The surface this nanobody covered on its target, a glucan endo-1,3-beta-D-glucosidase from flowering plants, centred on an alanine-rich helix, bordered by short strands and loops carrying several polar and charged side chains.

Target sequence: MKGLLGFLKDTGSPFMVNLYPFFANQSDPRAETLAFCLFQPNSGRLDSGTQINYMNMFDAQVDAVRSALNAMDSKDVEIVVAETGWAYKGDTDEVGASIENAKAYNANLIAHLRSMVGTPLMPGKSVDTYLFALYDEDLKPGKGSERAFGLFNPYLTMTYDDGLSMSSQVRT

Starting nanobody: QVQLVESGGGLVQVGGSLRLSCVVSGSTFSFFSLGWYRQAPGKRREMVADIVLNQLILYAGSVKGRFTISRDNAKKTSYLQMNNVKPEDTGVYYCRLDFFDDYWGQGTQVTVSS

A model of the two together, with the target as the first chain:
């Protein structure tokens, strides 16, 4: 671990993570969890350790990574969300998978990232984020993610495994 | 109700090995932090190892290279493999699940004897 973080610091390379609020919703499938994951109106969730009230799951997950890196004396290492997305289709018992939810997640995530509000622990600038879209090309996320966070290429359709496979990234 | 149940504690000789398990029951298996803490007599509870978002693993400096944390999501179980144990590893080991609220197990005693 020290070798990897030391290498990232020396080269200026970011720490890359895959973050999926979709799977957090499956772990606690209440309507308020879904709204929290989809960036929809909700009452927030208080992190009892920091007393930060998070208004969406994406920011909470990004800040968990920020906190872990800070605990490893790696405050200067940038974070890139290398993969995120929402399944538009799933198995019969897979909660939250739908075209409507995937559209909401993708659109609201892009709007959130474009706002440059950042996260509570990293305010003022959005983390670079690569959205792994599961739609056909005519349903891909808007061009705004390309301008705000780097280029997002049209997605490849994929099916999520029961094993939570982080199987691929698509880059332009 | 989320419950955490540790097992695998006991007596181990210096230089020996022991594996702790923590079974999580209830409706939630954490996406933020699943870790192990310990408390020696007369000391405060300290972090031993932690898995953050299944992508970052933290170790206390005193256990790095000797202890390995892992998780089995299908079994909702966290493991702490303790190798080359030392007398200062003696204490009560607690499993912790952090998902906005803290959930703790009741602890399992590890005693390292010469």
């Amino acid at each position: 671990m020290k070798g990897l973080l030391g290498f990232l610091k020396d080269t200026g390379s970011p720490f890359m993570v895959n973050l999926y609020p979709f799977f957090a919703n499956q772990s606690d499938p209440r309507a308020e969890t879904l709204a929290f994951c989809l960036f929809q109106p909700n009452s927030g969730r208080l992190d009892s350790g920091t007393q930060i009230n998070y208004m969406n799951m994406f920011d909470a997950q990004v800040d968990a990574v920020r906190s872990a890196l800070n605990a490893m004396d790696s405050k200067d290492v940038e974070i890139v969300v290398a993969e995120t997305g929402w399944a538009y289709k799933g198995d019969t018992d897979e909660v939250g998978a739908s075209i409507e939810n995937a559209k909401a997640y993708n659109a609201n995530l892009i709007a959130h990232l474009r706002s440059m509000v950042g996260t509570p622990l990293m305010p003022g600038k959005s983390v670079d984020t690569y959205l792994f879209a599961l739609y056909d090309e005519d349903l891909k996320p808007g061009k705004g993610s390309e301008r705000a966070f780097g280029l997002f290429n049209p997605y490849l359709t994929m099916t999520y495994d029961d094993g939570l496979s982080m199987s691929s990234q698509v880059r332009t | 109700q989320v419950q955490l149940v540790e097992s695998g504690g006991g007596l181990v000789q210096v230089g020996g090995s022991l594996r702790l398990s923590c079974v999580v029951s209830g409706s939630t298996f954490s996406f933020f932090s699943l870790g192990w803490y310990r408390q020696a007599p007369g000391k405060r509870r300290e972090m031993v190892a932690d898995i953050v978002l299944n992508q970052l693993i933290l170790y206390a400096g005193s256990v790095k290279g000797r202890f390995t944390i892992s998780r089995d999501n299908a079994k909702k179980t966290s493991y702490l493999q303790m190798n080359n144990v030392k007398p200062e590893d003696t204490g009560v080991y607690y499993c912790r699940l952090d998902f906005f609220d803290d959930y703790w197990g009741q602890g399992t005693q590890v005693t390292v004897s010469s």

All structures here were computed, and every verdict on binding came from a prediction about the interface, with nothing measured. Residues are numbered sequentially along each chain, without an antibody scheme. Each mutant was made from and compared with the best design so far, called the reference.

## Mutant 1: position 58

The first change was leucine 58 to phenylalanine, in the binder's CDR2, where leucine rested against target Ala68 and Met72. Predicted binding increased, and the mutant became the reference. The ring kept both partners while the pose shifted, bringing binder Phe99 against target Asp63. A broader hydrophobic side chain probably suited this end of the helix.

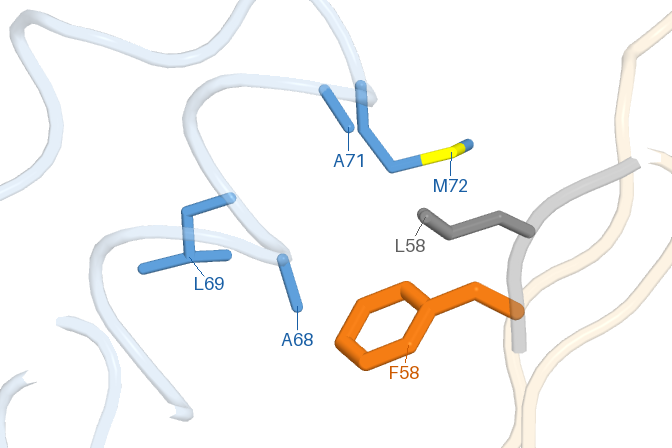
Leucine 58 to phenylalanine, with the old side chain gray, the new one orange, and target Ala68, Leu69, Ala71 and Met72 blue. In every panel, a dashed line is a polar contact in that particular model; the discussion ignores those that don't recur across predictions.

## Mutant 2: position 101

In CDR3, aspartate 101 to glycine removed a side chain that only grazed target Ser48. Modelled affinity was essentially neither gained nor lost, so the reference stayed. Glycine brushed target Leu46, Asp47 and Ser48, and the acid had apparently contributed little.

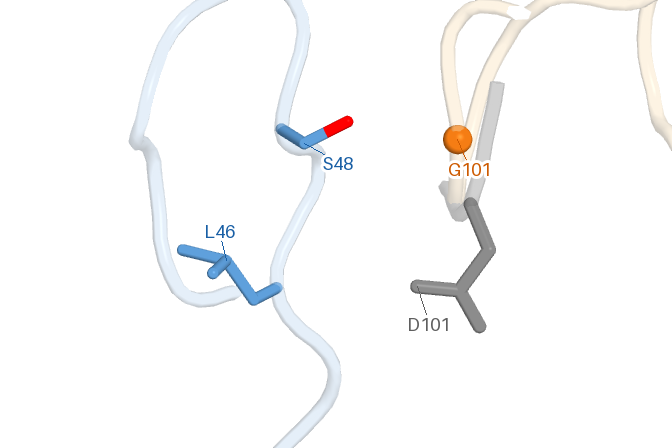
Aspartate 101 to glycine, beside target Leu46 and Ser48.

## Mutant 3: position 32

Phenylalanine 32 to methionine replaced a CDR1 ring lying across target Met57, Ala60, Gln61 and Ala64. The computed grip stayed about the same, and the change was dropped. Methionine found no lasting partner, but CDR3 contacts rearranged, and a new backbone hydrogen bond from binder Phe100 to target Ser48 may have compensated.

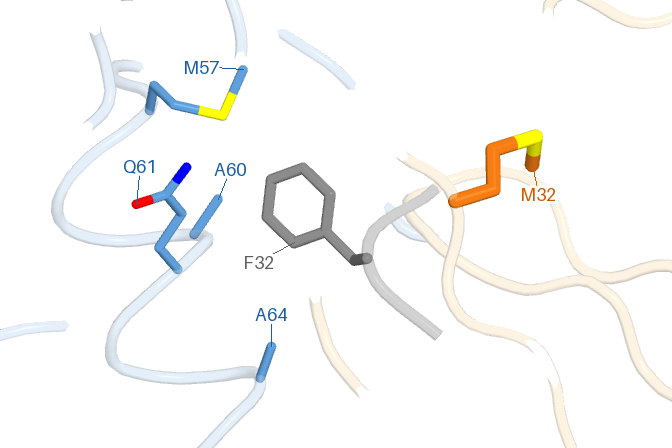
Phenylalanine 32 to methionine, with target Met57, Ala60, Gln61 and Ala64.

## Mutant 4: position 32 again

Phenylalanine 32 to leucine replaced the same helix-facing ring. This mutant was predicted to bind better and became the reference. Leucine retained target Ala60, Gln61 and Ala64, while binder Val52 and Leu53 both gained target Val65, and Leu53 also reached target Leu19. A compact side chain that stayed on the helix perhaps let CDR2 settle closer.

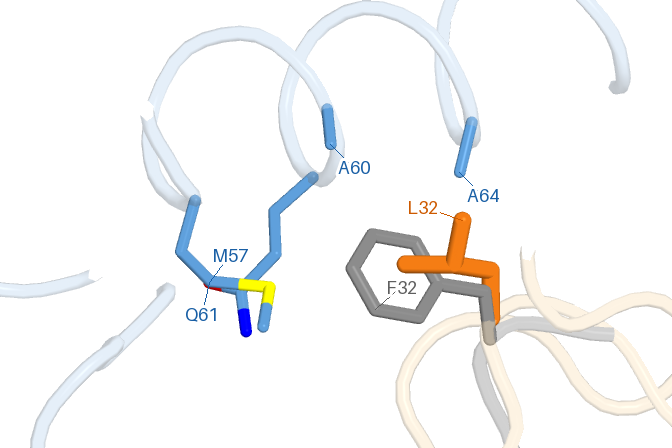
Phenylalanine 32 to leucine, with target Met57, Ala60, Gln61 and Ala64.

## Mutant 5: position 30

Serine 30 to phenylalanine enlarged a CDR1 residue that lightly touched target Ser27 and Asp28. The change appeared unfavorable to predicted binding and was not kept. The ring leaned on target Ala24 and Ser27, so the contacts did not explain the decline.

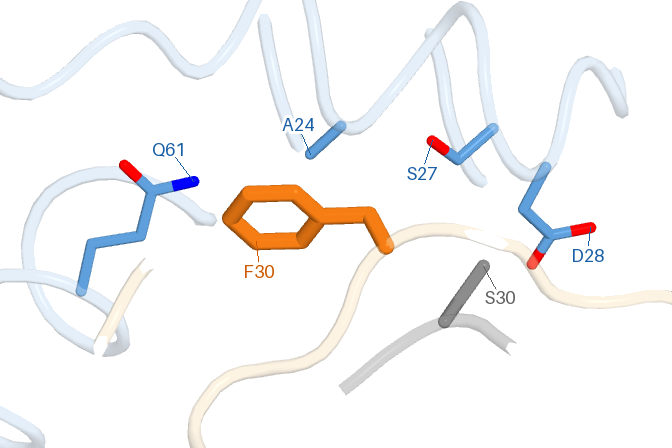
Serine 30 to phenylalanine, near target Ala24, Ser27, Asp28 and Gln61.

## Mutant 6: position 53

Leucine 53 to tyrosine altered a CDR2 residue nestled among target Leu19, Gln61 and Val65. Predicted binding fell sharply, and leucine stayed. The mutant could not be placed reliably on the target. Possibly the long, polar-tipped ring did not fit the space leucine had occupied.

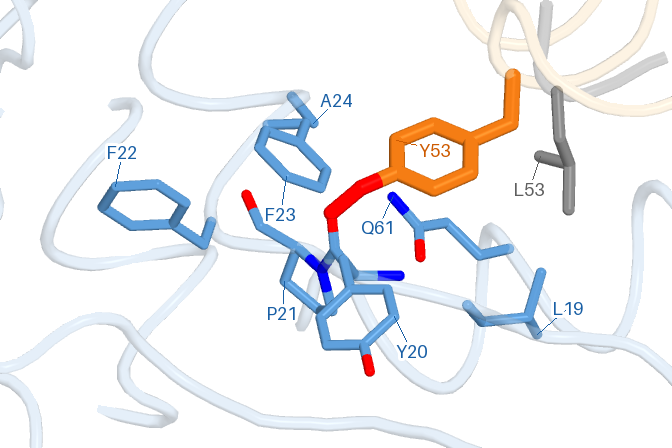
Leucine 53 to tyrosine, with target Leu19 through Ala24 and Gln61.

## Mutant 7: position 100

Phenylalanine 100 to asparagine changed a CDR3 residue that contacted target Phe36, Arg45, Tyr54 and Ala60 and shared a backbone hydrogen bond with target Ser48. Some modelled affinity was lost, and the reference stood. Asparagine held no consistent contact and the pose moved, probably because a small amide could not replace a ring in this partly aromatic patch.

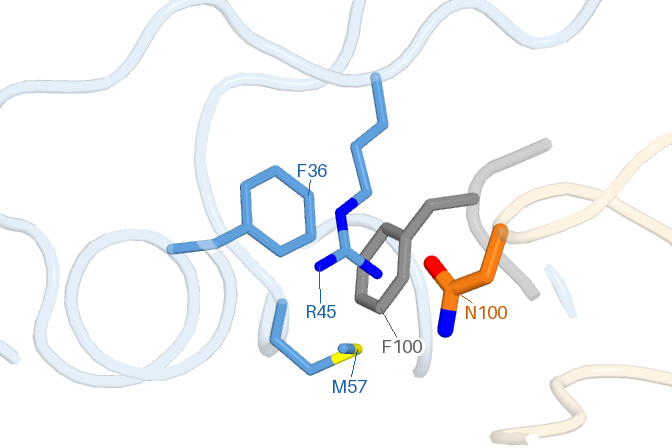
Phenylalanine 100 to asparagine, with the old binder laid onto the new pose beside target Phe36, Arg45 and Met57.

## Mutant 8: positions 28, 29 and 30

Three CDR1 changes came together: threonine 28 to phenylalanine, phenylalanine 29 to tryptophan and serine 30 to phenylalanine. The threonine had grazed target Ser27, the serine had grazed target Ser27 and Asp28, and position 29 had no regular partner. The computed grip loosened greatly, and none was kept.

Of the three rings, only Phe30 made firm contact, with target Ala24 and Ser27. The loop may have been crowded, though the contacts left the size of the loss unexplained.

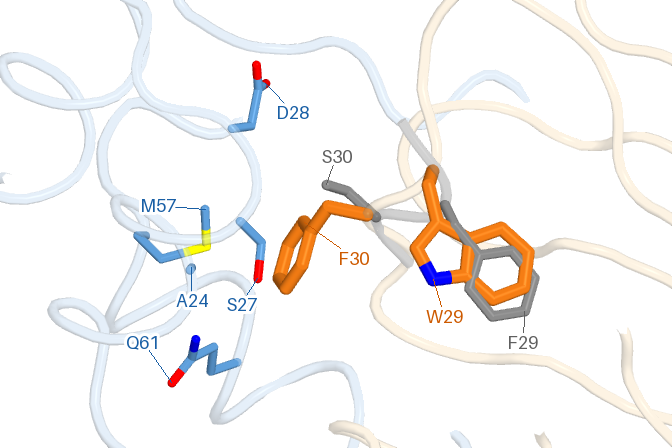
Phenylalanine 29 to tryptophan and serine 30 to phenylalanine, with the old binder laid onto the new pose near target Ala24, Ser27 and Asp28.

## Mutant 9: positions 28, 32 and 56

This mutant combined threonine 28 to histidine, leucine 32 to isoleucine and, in CDR2, leucine 56 to valine. On the target, the old residues respectively skimmed Ser27, covered Ala60, Gln61 and Ala64, and met Phe15 and Val17. It was predicted to bind far worse and was discarded.

Histidine made only glancing contacts, isoleucine kept just target Gln61, and valine just target Phe15. Side chains branching nearer the backbone may have fitted less well, but no single change could be blamed.

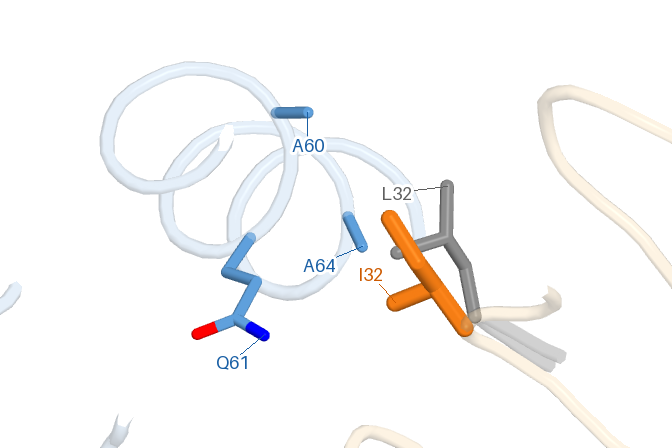
Leucine 32 to isoleucine, with target Ala60, Gln61 and Ala64.

## Mutant 10: positions 28 and 98

Threonine 28 to phenylalanine was paired with aspartate 98 to alanine in CDR3. The threonine brushed target Ser27, and the aspartate sat near target Asp47, another negative charge. The pair seemed favorable to modelled binding, and both entered the reference.

Binder Phe28 had no stable contact and Ala98 only grazed target Asp47, but binder Phe99 now pressed against that aspartate and made a backbone hydrogen bond to it. Relief of charge repulsion was a plausible cause, although neither change was tested alone.

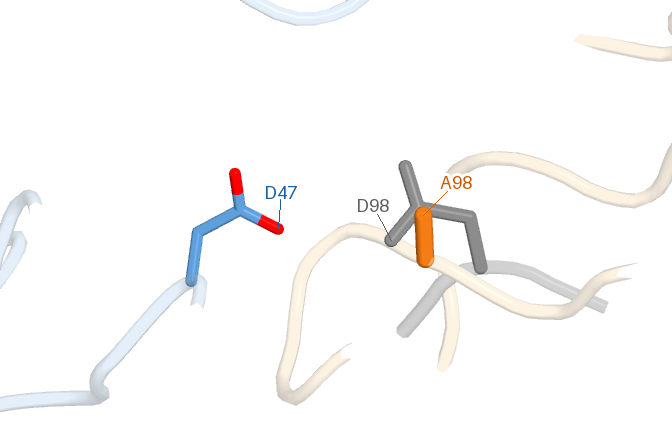
Aspartate 98 to alanine, beside target Asp47.

## Mutant 11: positions 29, 30 and 102

Phenylalanine 29 to tryptophan and serine 30 to phenylalanine returned, with aspartate 102 to glutamate in CDR3. By now, binder Phe29 touched target Ser27, binder Ser30 hydrogen-bonded to target Asp28, and binder Asp102 lay against target Ser48 and Gly49, with a backbone hydrogen bond to the former. Predicted binding rose, and all three were carried forward.

Binder Phe30 spread over target Ala24, Ser27, Asp28 and Met57 and made a backbone hydrogen bond to target Arg30, while binder Phe28 gained target Pro29. Tryptophan had no lasting contact, and glutamate preserved the bond to target Ser48. This same CDR1 sequence had fared badly in mutant 8, which lacked only Ala98 and Glu102, suggesting that its value depended on CDR3.

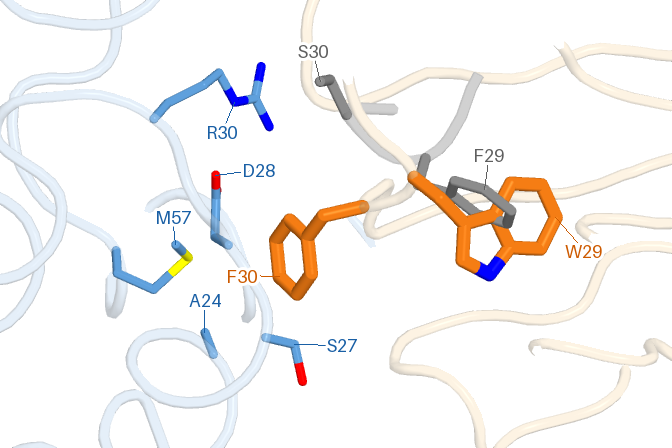
Serine 30 to phenylalanine and phenylalanine 29 to tryptophan, with target Ala24, Ser27, Asp28, Arg30 and Met57.

## Mutant 12: back to position 101

Aspartate 101 to leucine changed a residue whose backbone now hydrogen-bonded to that of target Leu46. Much of the expected affinity was lost, and the reference remained. No dependable pose emerged. Since glycine had been tolerated in an earlier reference, added bulk was a likelier cause than lost charge.

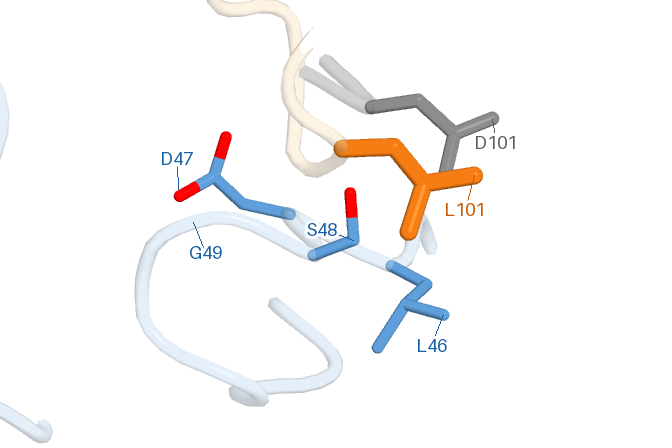
Aspartate 101 to leucine, with the mutant laid onto the earlier design's pose beside target Leu46 through Gly49.

## Mutant 13: positions 56, 99 and 102

Next came leucine 56 to threonine, phenylalanine 99 to threonine and glutamate 102 to aspartate. On the target, the leucine touched Phe15 and Val17, the ring spanned Asp47, Tyr54, Asp63, Ala64 and Ser67, and the glutamate engaged Ser48 and Gly49. The modelled grip slackened severely, and the changes were dropped.

Binder Thr56 kept only target Phe15, binder Thr99 disengaged, and the aspartate merely skimmed target Ser48. The pose shifted and CDR1 also shed contacts. Losing the ring probably mattered, but its share could not be isolated.

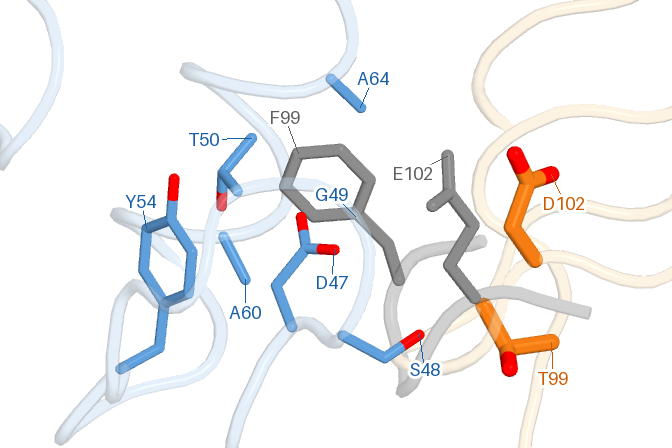
Phenylalanine 99 to threonine and glutamate 102 to aspartate, near target Asp47, Ser48, Gly49, Tyr54 and Ala64.

## Mutant 14: position 101 again

Aspartate 101 to histidine revisited the backbone partner of target Leu46. The mutant was predicted to bind far worse, so aspartate stayed. Histidine instead touched and hydrogen-bonded to target Ser48, the pose moved, and CDR1 lost contacts. As with leucine, a bulkier residue may have disturbed the backbone pairing.

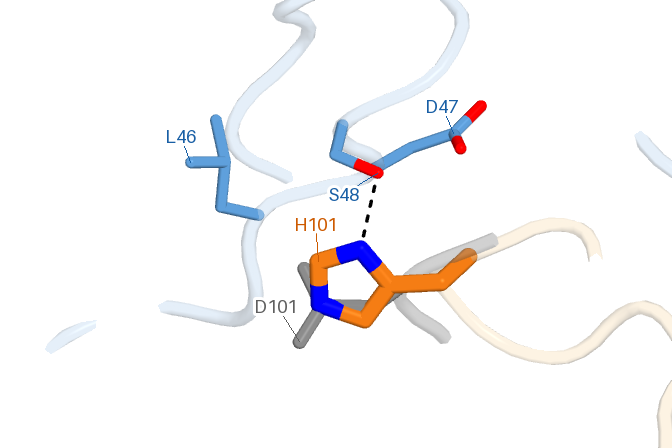
Aspartate 101 to histidine, with target Leu46, Asp47 and Ser48.

## Mutant 15: positions 28, 55 and 98

Phenylalanine 28 to isoleucine accompanied glutamine 55 to glycine in CDR2 and alanine 98 to glycine. The ring had rested on target Pro29 and Arg30, the glutamine hydrogen-bonded to the backbone of target Asn18, and the alanine grazed target Asp47. The combination appeared strongly unfavorable to computed binding and was not adopted.

Isoleucine only brushed target Asp28, neither glycine held a contact, and the pose shifted. Lost interactions and floppier loops could both have contributed.

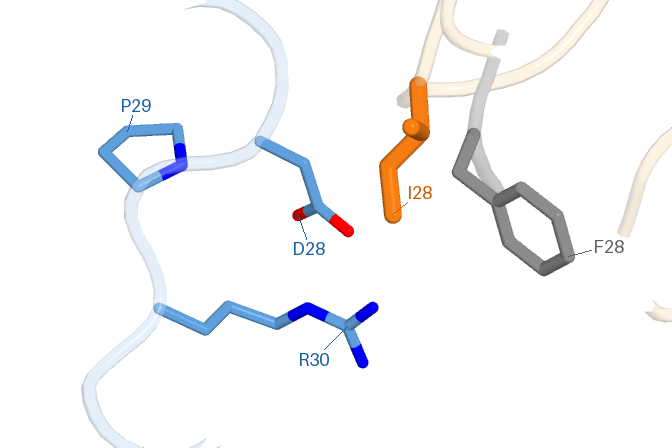
Phenylalanine 28 to isoleucine, beside target Asp28, Pro29 and Arg30.

## What the predictions favored

The best design was mutant 11, which had a confidently modelled interface and was predicted to bind far better than the start. It carried Phe28, Trp29, Phe30, Leu32, Phe58, Ala98 and Glu102.

Final nanobody: QVQLVESGGGLVQVGGSLRLSCVVSGSFWFFLSLGWYRQAPGKRREMVADIVLNQLIFYAGSVKGRFTISRDNAKKTSYLQMNNVKPEDTGVYYCRLAFFDEYWGQGTQVTVSS

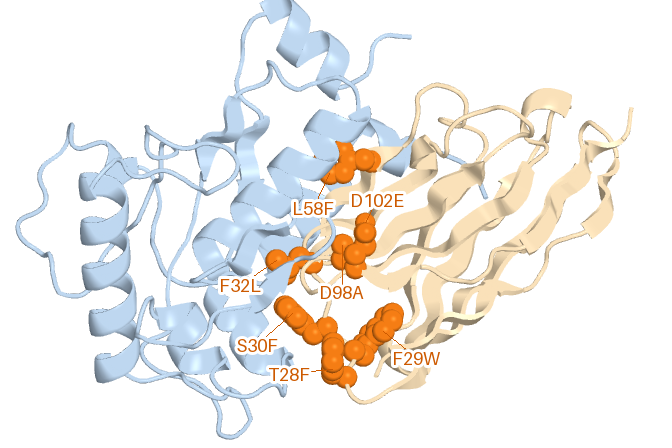
The final complex, with the target pale blue, the binder pale orange and side chains that differ from the start as orange spheres.

The predictions favored a binder with leucines at 32 and 53 against the target's central helix, and hydrophobic Leu56 and Phe58 around target Phe15. In CDR3, they favored aromatic rings at 99 and 100, both meeting target Tyr54. Polar contacts relied largely on backbone atoms, linking CDR3 to target Leu46 through Ser48 and binder Gln55 to target Asn18. Rings at binder 28 and 30 covered the region from target Ala24 to Arg30, but featured in improvements only alongside CDR3 changes, including a small, neutral residue at 98.

They disfavored tyrosine at binder position 53, a small polar residue at 100, and bulk at 101. More tentatively, since those changes came in groups, they argued against shortening binder residues 56 or 99 and against placing an acid at 98, beside target Asp47.